The starting design is a nanobody (VHH) modelled against a phage tail assembly chaperone from Enterobacterales, or possibly one domain of it. All structures and binding effects here are computed, not measured, and may be mistaken.

Target: MAKFTLNPNPIFKADVKIRVAGKSEPEVVTFTFKHLPMSKLDELKNEPVNKFFTQIIADWAIEEPYNEDNLKLLFDNYPSAAVAITTTYYNELLGNREKN

Starting design: QVQLQESGGGLVQAGGSLRLTCALSERTSSRLFLGWFRQPPGKEREFVASLFVQFDWAHYTDSVKGRFTISRDNAENTLYLQMNSLKTEDTAVYYCAAVRPGEGTDDDYFDYWGQGTQVTVSS

Predicted starting complex, target first:
């Protein structure tokens, strides 16, 4: 474990649980997220929603490559993905990580 | 703690419209998802629509795209589902739901749920 510093690791990984129609268990997808300062996240409130997601996501463990077109396809095919990704990101960033 | 209460359900003929209302107990914050789910007879509860409040950004399951509209009235702390061109397969108990990202503690991505309102679409 690296020492605690004022400069956090620029990225962190977390598992996102995406509910899929017709399945009782969510699919677990590992995302690589960007550790953004809260001040930057506040600024993103004034930007288009696609910029919010491209600013917080660095990569994913989905077979298809991570890019803006495939991110749009994810949201179109899995409408619950937006809430799952956003909830996971903030839970990890804010230290609220107690999950059952 | 957010309390949610649905209203506006009822019996309607196919091709008709209904507007569901969900009253929230407290002012919505910008870091909030709101949603509608439904449970058809004999089936599991399924996603209908969600709204990322911060960006006023909506998603819909394929079967309702172009027919249903999720929206909110910030001044009244109210979430809506406008349902047009209703079909018999839209028959279900409809639930509104909410989550504040970063404040949840369980595996469900919606932490707060209403009691449900019945929508019945007759042929």
């Amino acid at each position: 474990m690296a020492k605690f510093t004022l400069n956090p690791n620029p990225i962190f990984k977390a598992d996102v649980k995406i509910r899929v129609a017709g399945k009782s268990e969510p699919e677990v997808v590992t995302f690589t997220f960007k550790h953004l300062p809260m001040s930057k996240l506040d600024e993103l409130k004034n930007e288009p929603v696609n910029k919010f997601f491209t600013q917080i996501i660095a990569d994913w463990a989905i077979e298809e490559p991570y890019n803006e077109d495939n991110l749009k396809l994810l949201f179109d095919n899995y409408p619950s993905a937006a809430v799952a990704i956003t909830t996971t990101y903030y839970n990890e960033l804010l230290g609220n990580r107690e999950k059952n | 703690q957010v309390q949610l209460q649905e209203s506006g359900g009822g019996l309607v003929q196919a091709g008709g419209s209904l507007r569901l209302t969900c009253a929230l107990s407290e002012r919505t914050s910008s870091r909030l998802f709101l949603g509608w789910f439904r449970q058809p007879p004999g089936k599991e509860r399924e996603f209908v629509a969600s709204l990322f409040v911060q960006f006023d950004w909506a998603h819909y399951t394929d079967s309702v795209k172009g027919r249903f509209t999720i929206s909110r009235d910030n001044a009244e702390n109210t979430l809506y589902l406008q349902m047009n061109s209703l079909k018999t397969e839209d028959t279900a108990v409809y639930y509104c739901a909410a989550v504040r990202p970063g404040e949840g503690t369980d595996d469900d991505y919606f932490d707060y749920w209403g009691q449900g309102t019945q929508v019945t679409v007759s042929s």

Numbering is sequential along each chain, not by an antibody scheme. The nanobody sits mainly on the target's helices. Its CDR2 loop covers target K45, V49, F52 and F53, while CDR1 and CDR3 meet the stretch from target A82 to Y90. Binder K65 and D108 form salt bridges with target D76 and R19, respectively.

Every edit is in the binder. Each design is made from the best design so far and compared with it, and edits carry forward only where stated.

In the computational model, does R31F/F52L/F55H tighten or loosen the complex? R31 lies against target Y90, binder F52 against target V49, F52 and F53, and F55 against target K45, P48, V49 and F52.

Result: It tightens the modelled complex, and these edits carry forward. H55 keeps most of the packing and hydrogen-bonds to the backbone of target L44 and E47, which phenylalanine's ring cannot do. L52 retains only target F53. F31 has no steady contact, but neighbouring L32 now meets target T86, T87 and Y90. The new bonds and packing may outweigh losses in CDR3, including the D108 salt bridge.

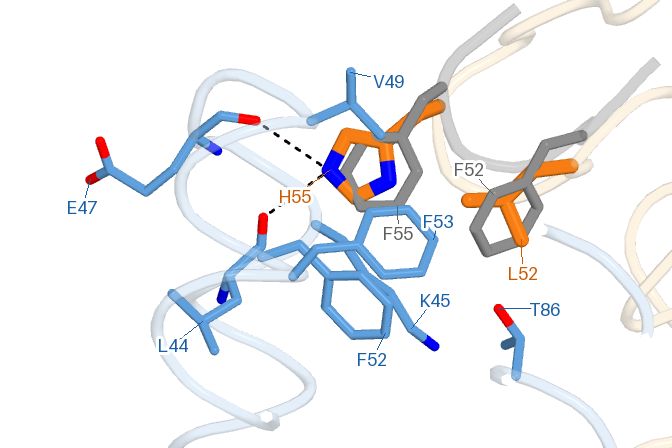
F55H and F52L near target L44, E47, V49 and F53, with old side chains gray, new ones orange and target residues blue. These views use one predicted model apiece and draw its polar contacts as dashes; only those that persist from model to model count as bonds in the text.

Weaker or stronger in prediction: the binder with L32Y/Y109W? L32 rests on target T86, T87 and Y90. Y109 bonds to the backbone of target K17 and lies against K17, A84 and T87.

Result: Predicted to be much weaker, with no reliable placement on the target. Both side chains grow, so crowding is plausible.

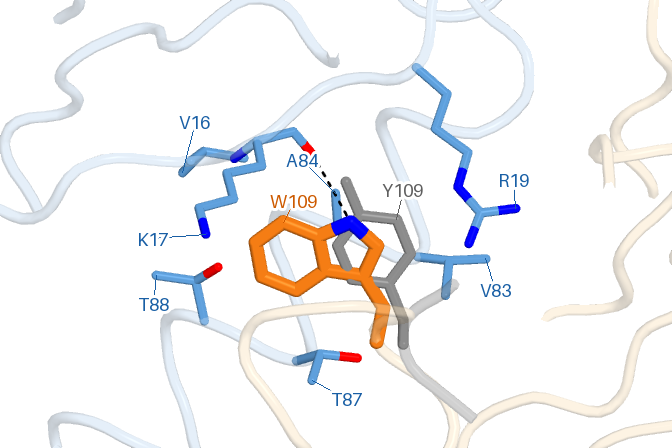
Y109W beside target K17, R19, A84 and T87.

With D108Y/F110M, is the binder predicted to become less sticky? In CDR3, D108 now only grazes target R19, and F110 covers target V83.

Result: Yes, far less sticky in the model. Y108 leans on target R19 and D107 forms a salt bridge with it, but M110 hardly reaches target V83 and L32 loses target T87. Flexible methionine may cover the valine less well than a ring.

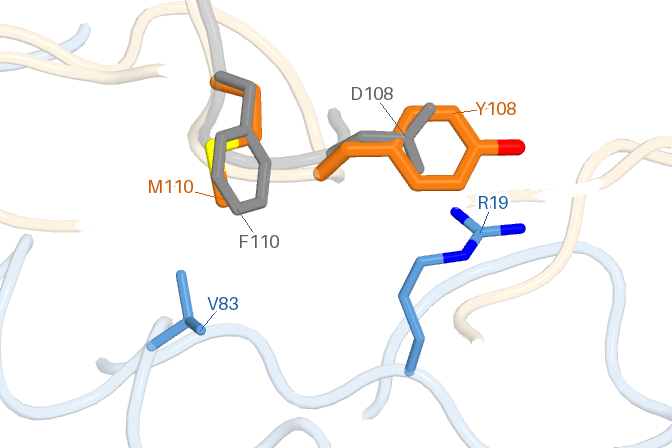
D108Y and F110M with target R19 and V83.

Would Q54G/H55G/G102S change predicted binding? Q54 touches target K45, H55 bonds to the backbone of target L44 and E47, and G102 brushes target Y90, N91, L94 and N96.

Result: Yes, binding is predicted to be far weaker, and no dependable pose emerges. Glycines probably strip CDR2 of side-chain contacts and loosen the loop.

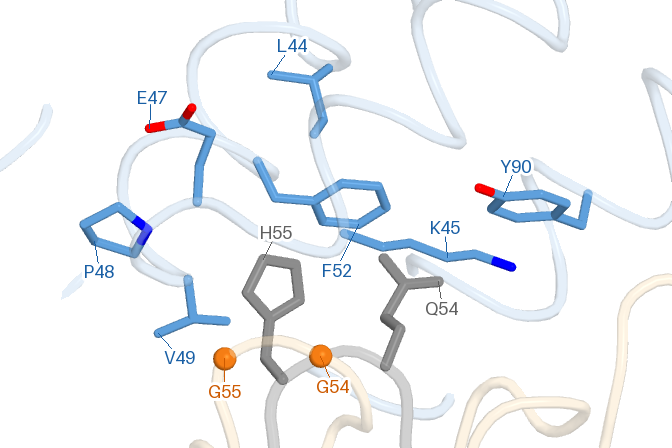
H55G and Q54G near target L44, K45, E47 and V49.

How is predicted binding affected by P101G/T105I/D107G? In CDR3, P101 sits on target Y90, T105 on target R97 and E98, and D107 just reaches target R19.

Result: Very negatively, and the model cannot place the binder with confidence. Losing a proline while adding glycines may leave the loop too flexible.

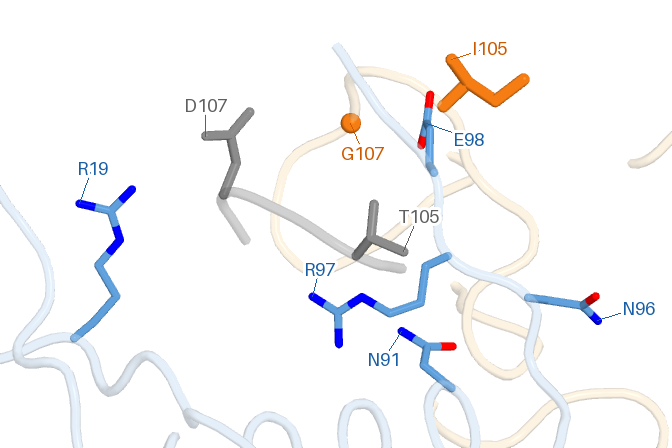
T105I and D107G, laid onto the earlier design's pose, near target R19, R97 and E98.

Does F33W/G102Y make this a weaker binder in the model? F33, in CDR1, covers target A82, V83 and T86, while G102 skims target Y90, N91, L94 and N96.

Result: Yes, a much weaker one is predicted. W33 keeps target A82 and V83 and hydrogen-bonds to T86, while Y102 meets target L94. Binder H59 and T105 lose packing, but the contacts do not readily explain so large a drop.

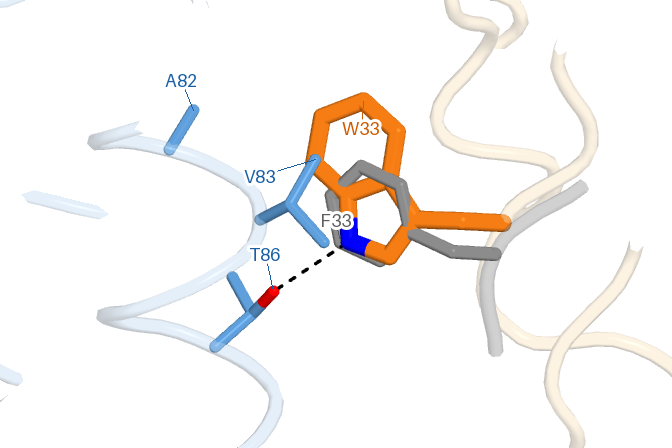
F33W against target A82, V83 and T86.

Does F33T/G104F/F110D tighten or loosen the modelled complex? F33 and F110 both lie on target V83, and G104 lightly touches target T87 and N91.

Result: It greatly loosens the modelled complex, leaving no trustworthy pose. Polar side chains are likely poor partners for the valine, and a ring at 104 may not fit.

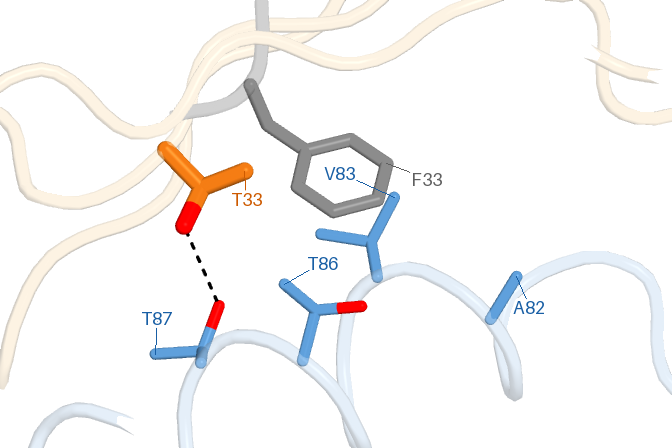
F33T beside target A82, V83 and T86.

Weaker or stronger, as computed: the binder with L52V/D106E? L52 contacts target F53, while D106 has no lasting contact.

Result: Much weaker, as computed, with no convincing placement. Valine may be too short to reach the target's hydrophobic patch, though D106E could contribute.

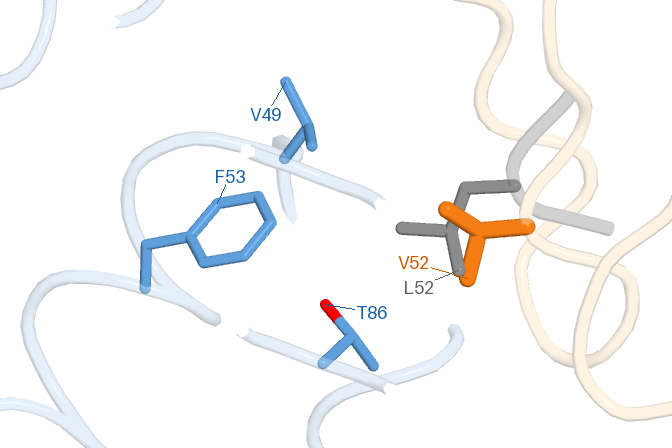
L52V near target V49, F53 and T86.

With H55L/H59L/D107W, is the binder expected to become less sticky? H55 bonds to the backbone of target L44 and E47, H59 rests on target P79 and A82, and D107 grazes target R19.

Result: Yes, it is expected to be far less sticky. L55 still packs but cannot make those hydrogen bonds, and L59 scarcely reaches its partners. W107 spreads over target R19, E25 and P26, apparently without making up for these losses.

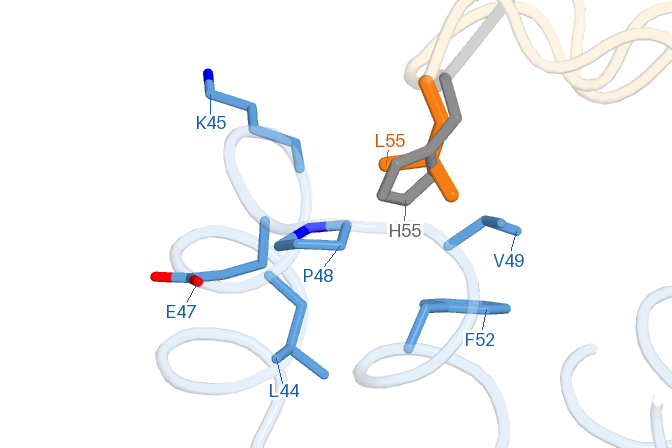
H55L beside target L44, K45, E47 and V49.

Would L32F/P101V make any difference to modelled binding? L32 and P101 both contact target Y90, and L32 also meets target T86 and T87.

Result: Yes, modelled binding is much weaker and the pose is uncertain. A bulkier residue at 32 and the loss of proline's rigidity could each spoil the fit around the tyrosine.

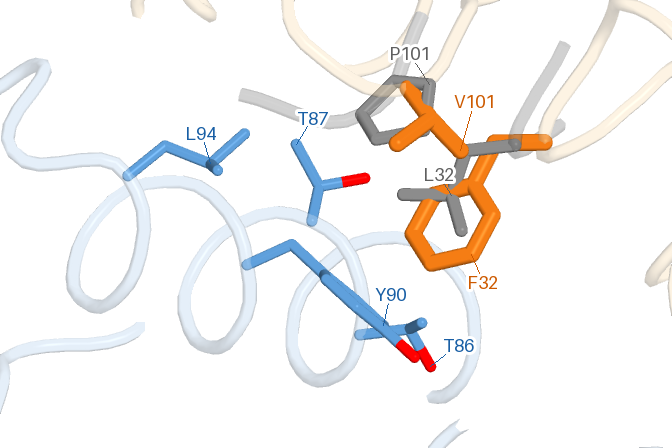
L32F and P101V around target T86, T87 and Y90.

How is predicted binding affected by L52F, a return to the starting residue? L52 lies against target F53.

Result: Positively, and the edit carries forward. The restored ring reaches target V49, F52, F53 and T86, probably filling this largely hydrophobic patch better than leucine. Y109 also gains a bond to the backbone of target R19. Since this edit stands alone, the earlier predicted gain likely came from R31F, F55H or both.

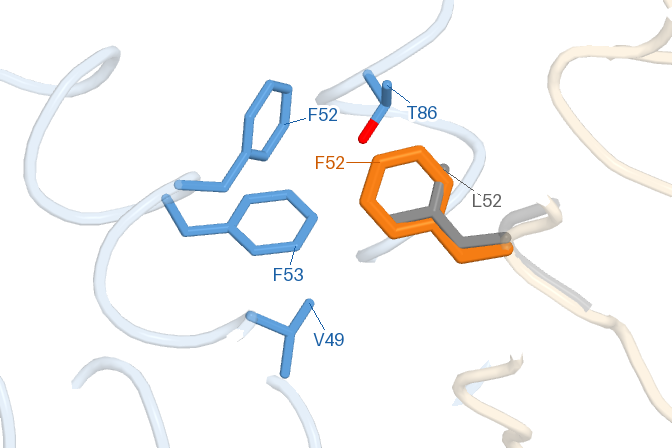
L52F among target V49, F52, F53 and T86.

Does L32Q/S50G make this a weaker binder in prediction? L32 sits on target T86, T87 and Y90, and S50, in CDR2, brushes target P79.

Result: Yes, far weaker in prediction, without a reliable pose. Polar glutamine may replace leucine's packing poorly, and glycine may unsettle the base of CDR2.

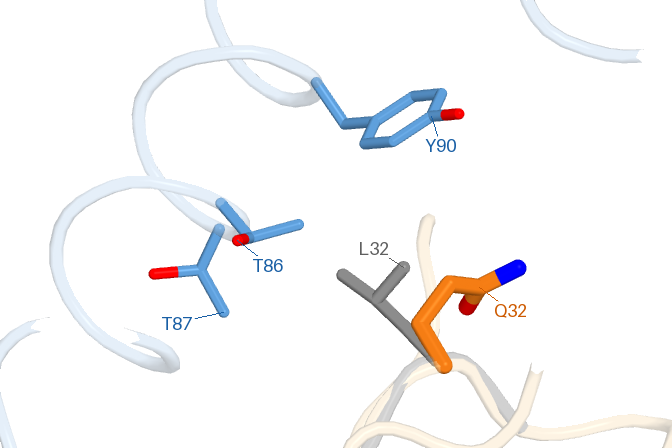
L32Q, laid onto the earlier design's pose, near target T86, T87 and Y90.

In the model, does L32Y/W57L tighten or loosen the complex? L32 meets target T86, T87 and Y90, while W57 spans target V49, F53 and F75.

Result: It loosens the modelled complex sharply, and no credible pose is found. Tyrosine at 32 has now featured in both this setback and an earlier one, and leucine probably cannot cover tryptophan's broad patch.

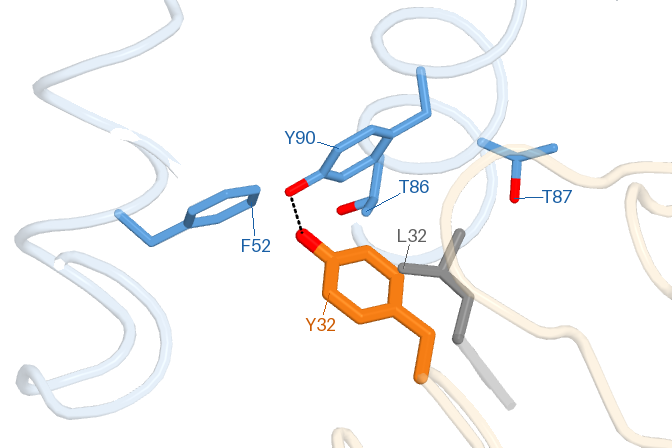
L32Y near target F52, T86, T87 and Y90.

Weaker or stronger in the model: the binder with S50E/D108Q? S50 just reaches target P79, and D108 again has its salt bridge to target R19.

Result: Much weaker in the model, with the placement in doubt. Glutamine lacks the charge for that bridge, and glutamate may bring an unwelcome charge beside the target's proline.

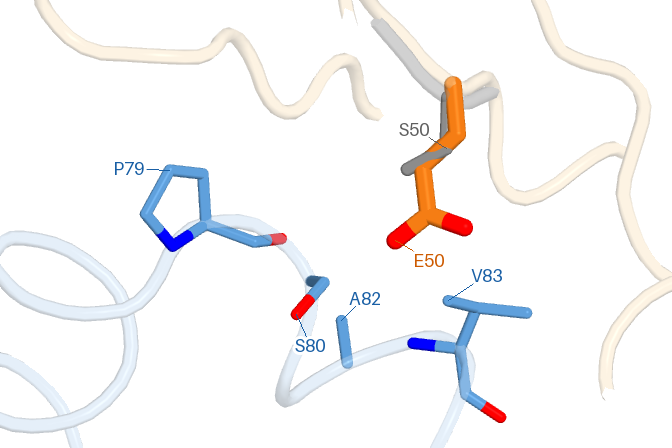
S50E, laid onto the earlier design's pose, near target P79, S80, A82 and V83.

With L32I, is the binder predicted to become less sticky? L32 is in contact with target T86, T87 and Y90.

Result: Yes, far less sticky, by prediction. I32 only skims target T86 and Y90, and P101 loses its packing on that tyrosine. Isoleucine matches leucine in size but branches nearer the backbone, so shape appears to matter here.

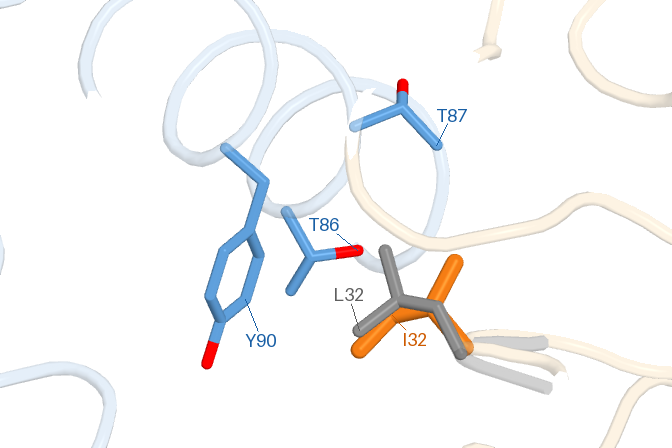
L32I beside target T86, T87 and Y90.

Would A58P/D111A alter computed binding? Neither A58, in CDR2, nor D111, in CDR3, touches the target steadily.

Result: Yes, computed binding is stronger, and both edits carry forward. Neither new residue makes a steady contact, though G102 gains a backbone hydrogen bond to target N96. The effect may be indirect, through loop shape or charge, and the contacts do not settle it.

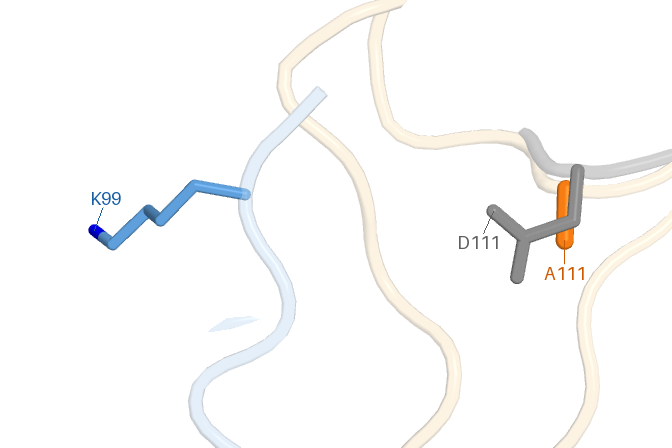
D111A with target K99.

How is modelled binding affected by Q54M/W57Y/V99T? Q54 lies on target K45, W57 spans target V49, F53 and F75, and V99 grazes target T87.

Result: Negatively. M54 adds contact with target F52 and T99 changes little, but Y57 keeps only target V49. The smaller ring's loss of target F53 and F75 is a likely cost.

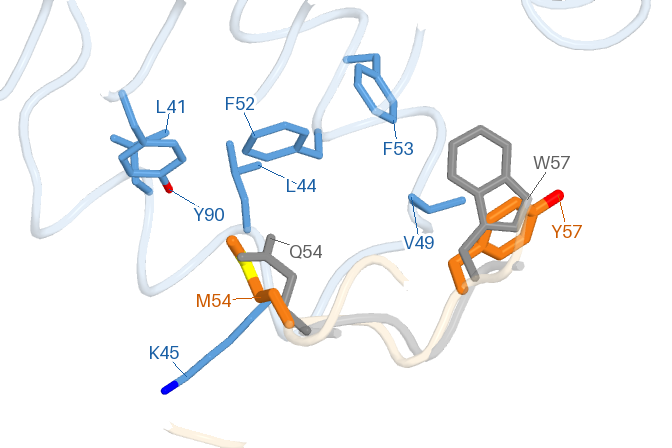
Q54M and W57Y near target K45, V49, F52 and F53.

Does L32K/F33I/Y109F make this a weaker predicted binder? L32 and F33 cover the target helix from A82 to Y90. Y109 rests on target V83 and A84 and bonds to the backbone of target K17 and R19.

Result: Yes, a far weaker predicted binder, with no dependable pose. The edits put a charge at 32, remove the ring at 33 and delete the hydroxyl at 109, and any of these could be responsible.

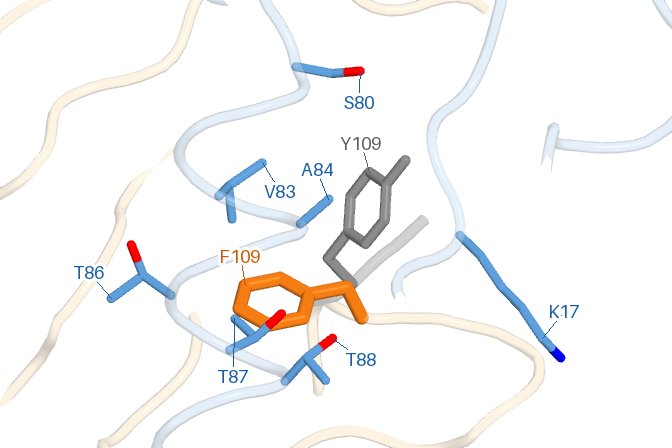
Y109F, laid onto the earlier design's pose, near target K17, V83 and A84.

The best design overall carries R31F/F55H/A58P/D111A. It is predicted to bind far better than the start, and its interface is modelled with confidence.

Final design: QVQLQESGGGLVQAGGSLRLTCALSERTSSFLFLGWFRQPPGKEREFVASLFVQHDWPHYTDSVKGRFTISRDNAENTLYLQMNSLKTEDTAVYYCAAVRPGEGTDDDYFAYWGQGTQVTVSS

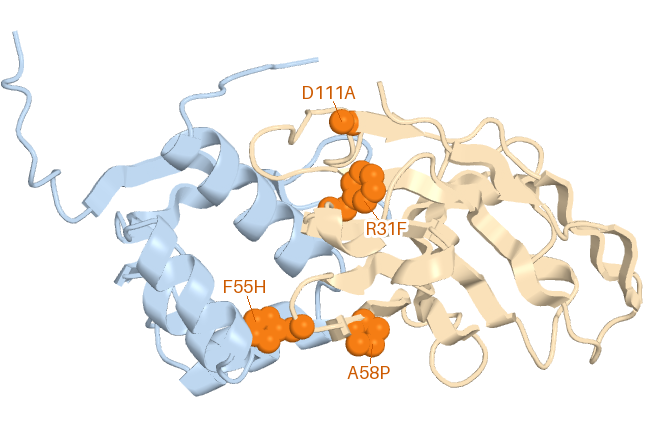
The whole final complex, with the target pale blue, the binder pale orange and side chains that differ from the start as orange spheres.

The predictions favor well-fitted hydrophobic side chains on this target's helices. Binder F52 and W57 provide large rings for the patch around target V49 and F53. Binder L32 and P101 meet target Y90, while F33 and F110 cover target V83. The best direct evidence is for phenylalanine over leucine at 52 and leucine over isoleucine at 32, since other preferences rest on combined edits.

Around that core, the predictions favor polar partners: H55 for the backbone of target L44 and E47, Y109 for the backbone of target K17 and R19, and D108 and K65 for the charges on target R19 and D76. The backbone of binder residues 102 to 104 bonds to target N91 and N96. They argue against replacing L32, shrinking the aromatic anchors, adding glycines to the loops, or putting bulky rings at 102 and 104.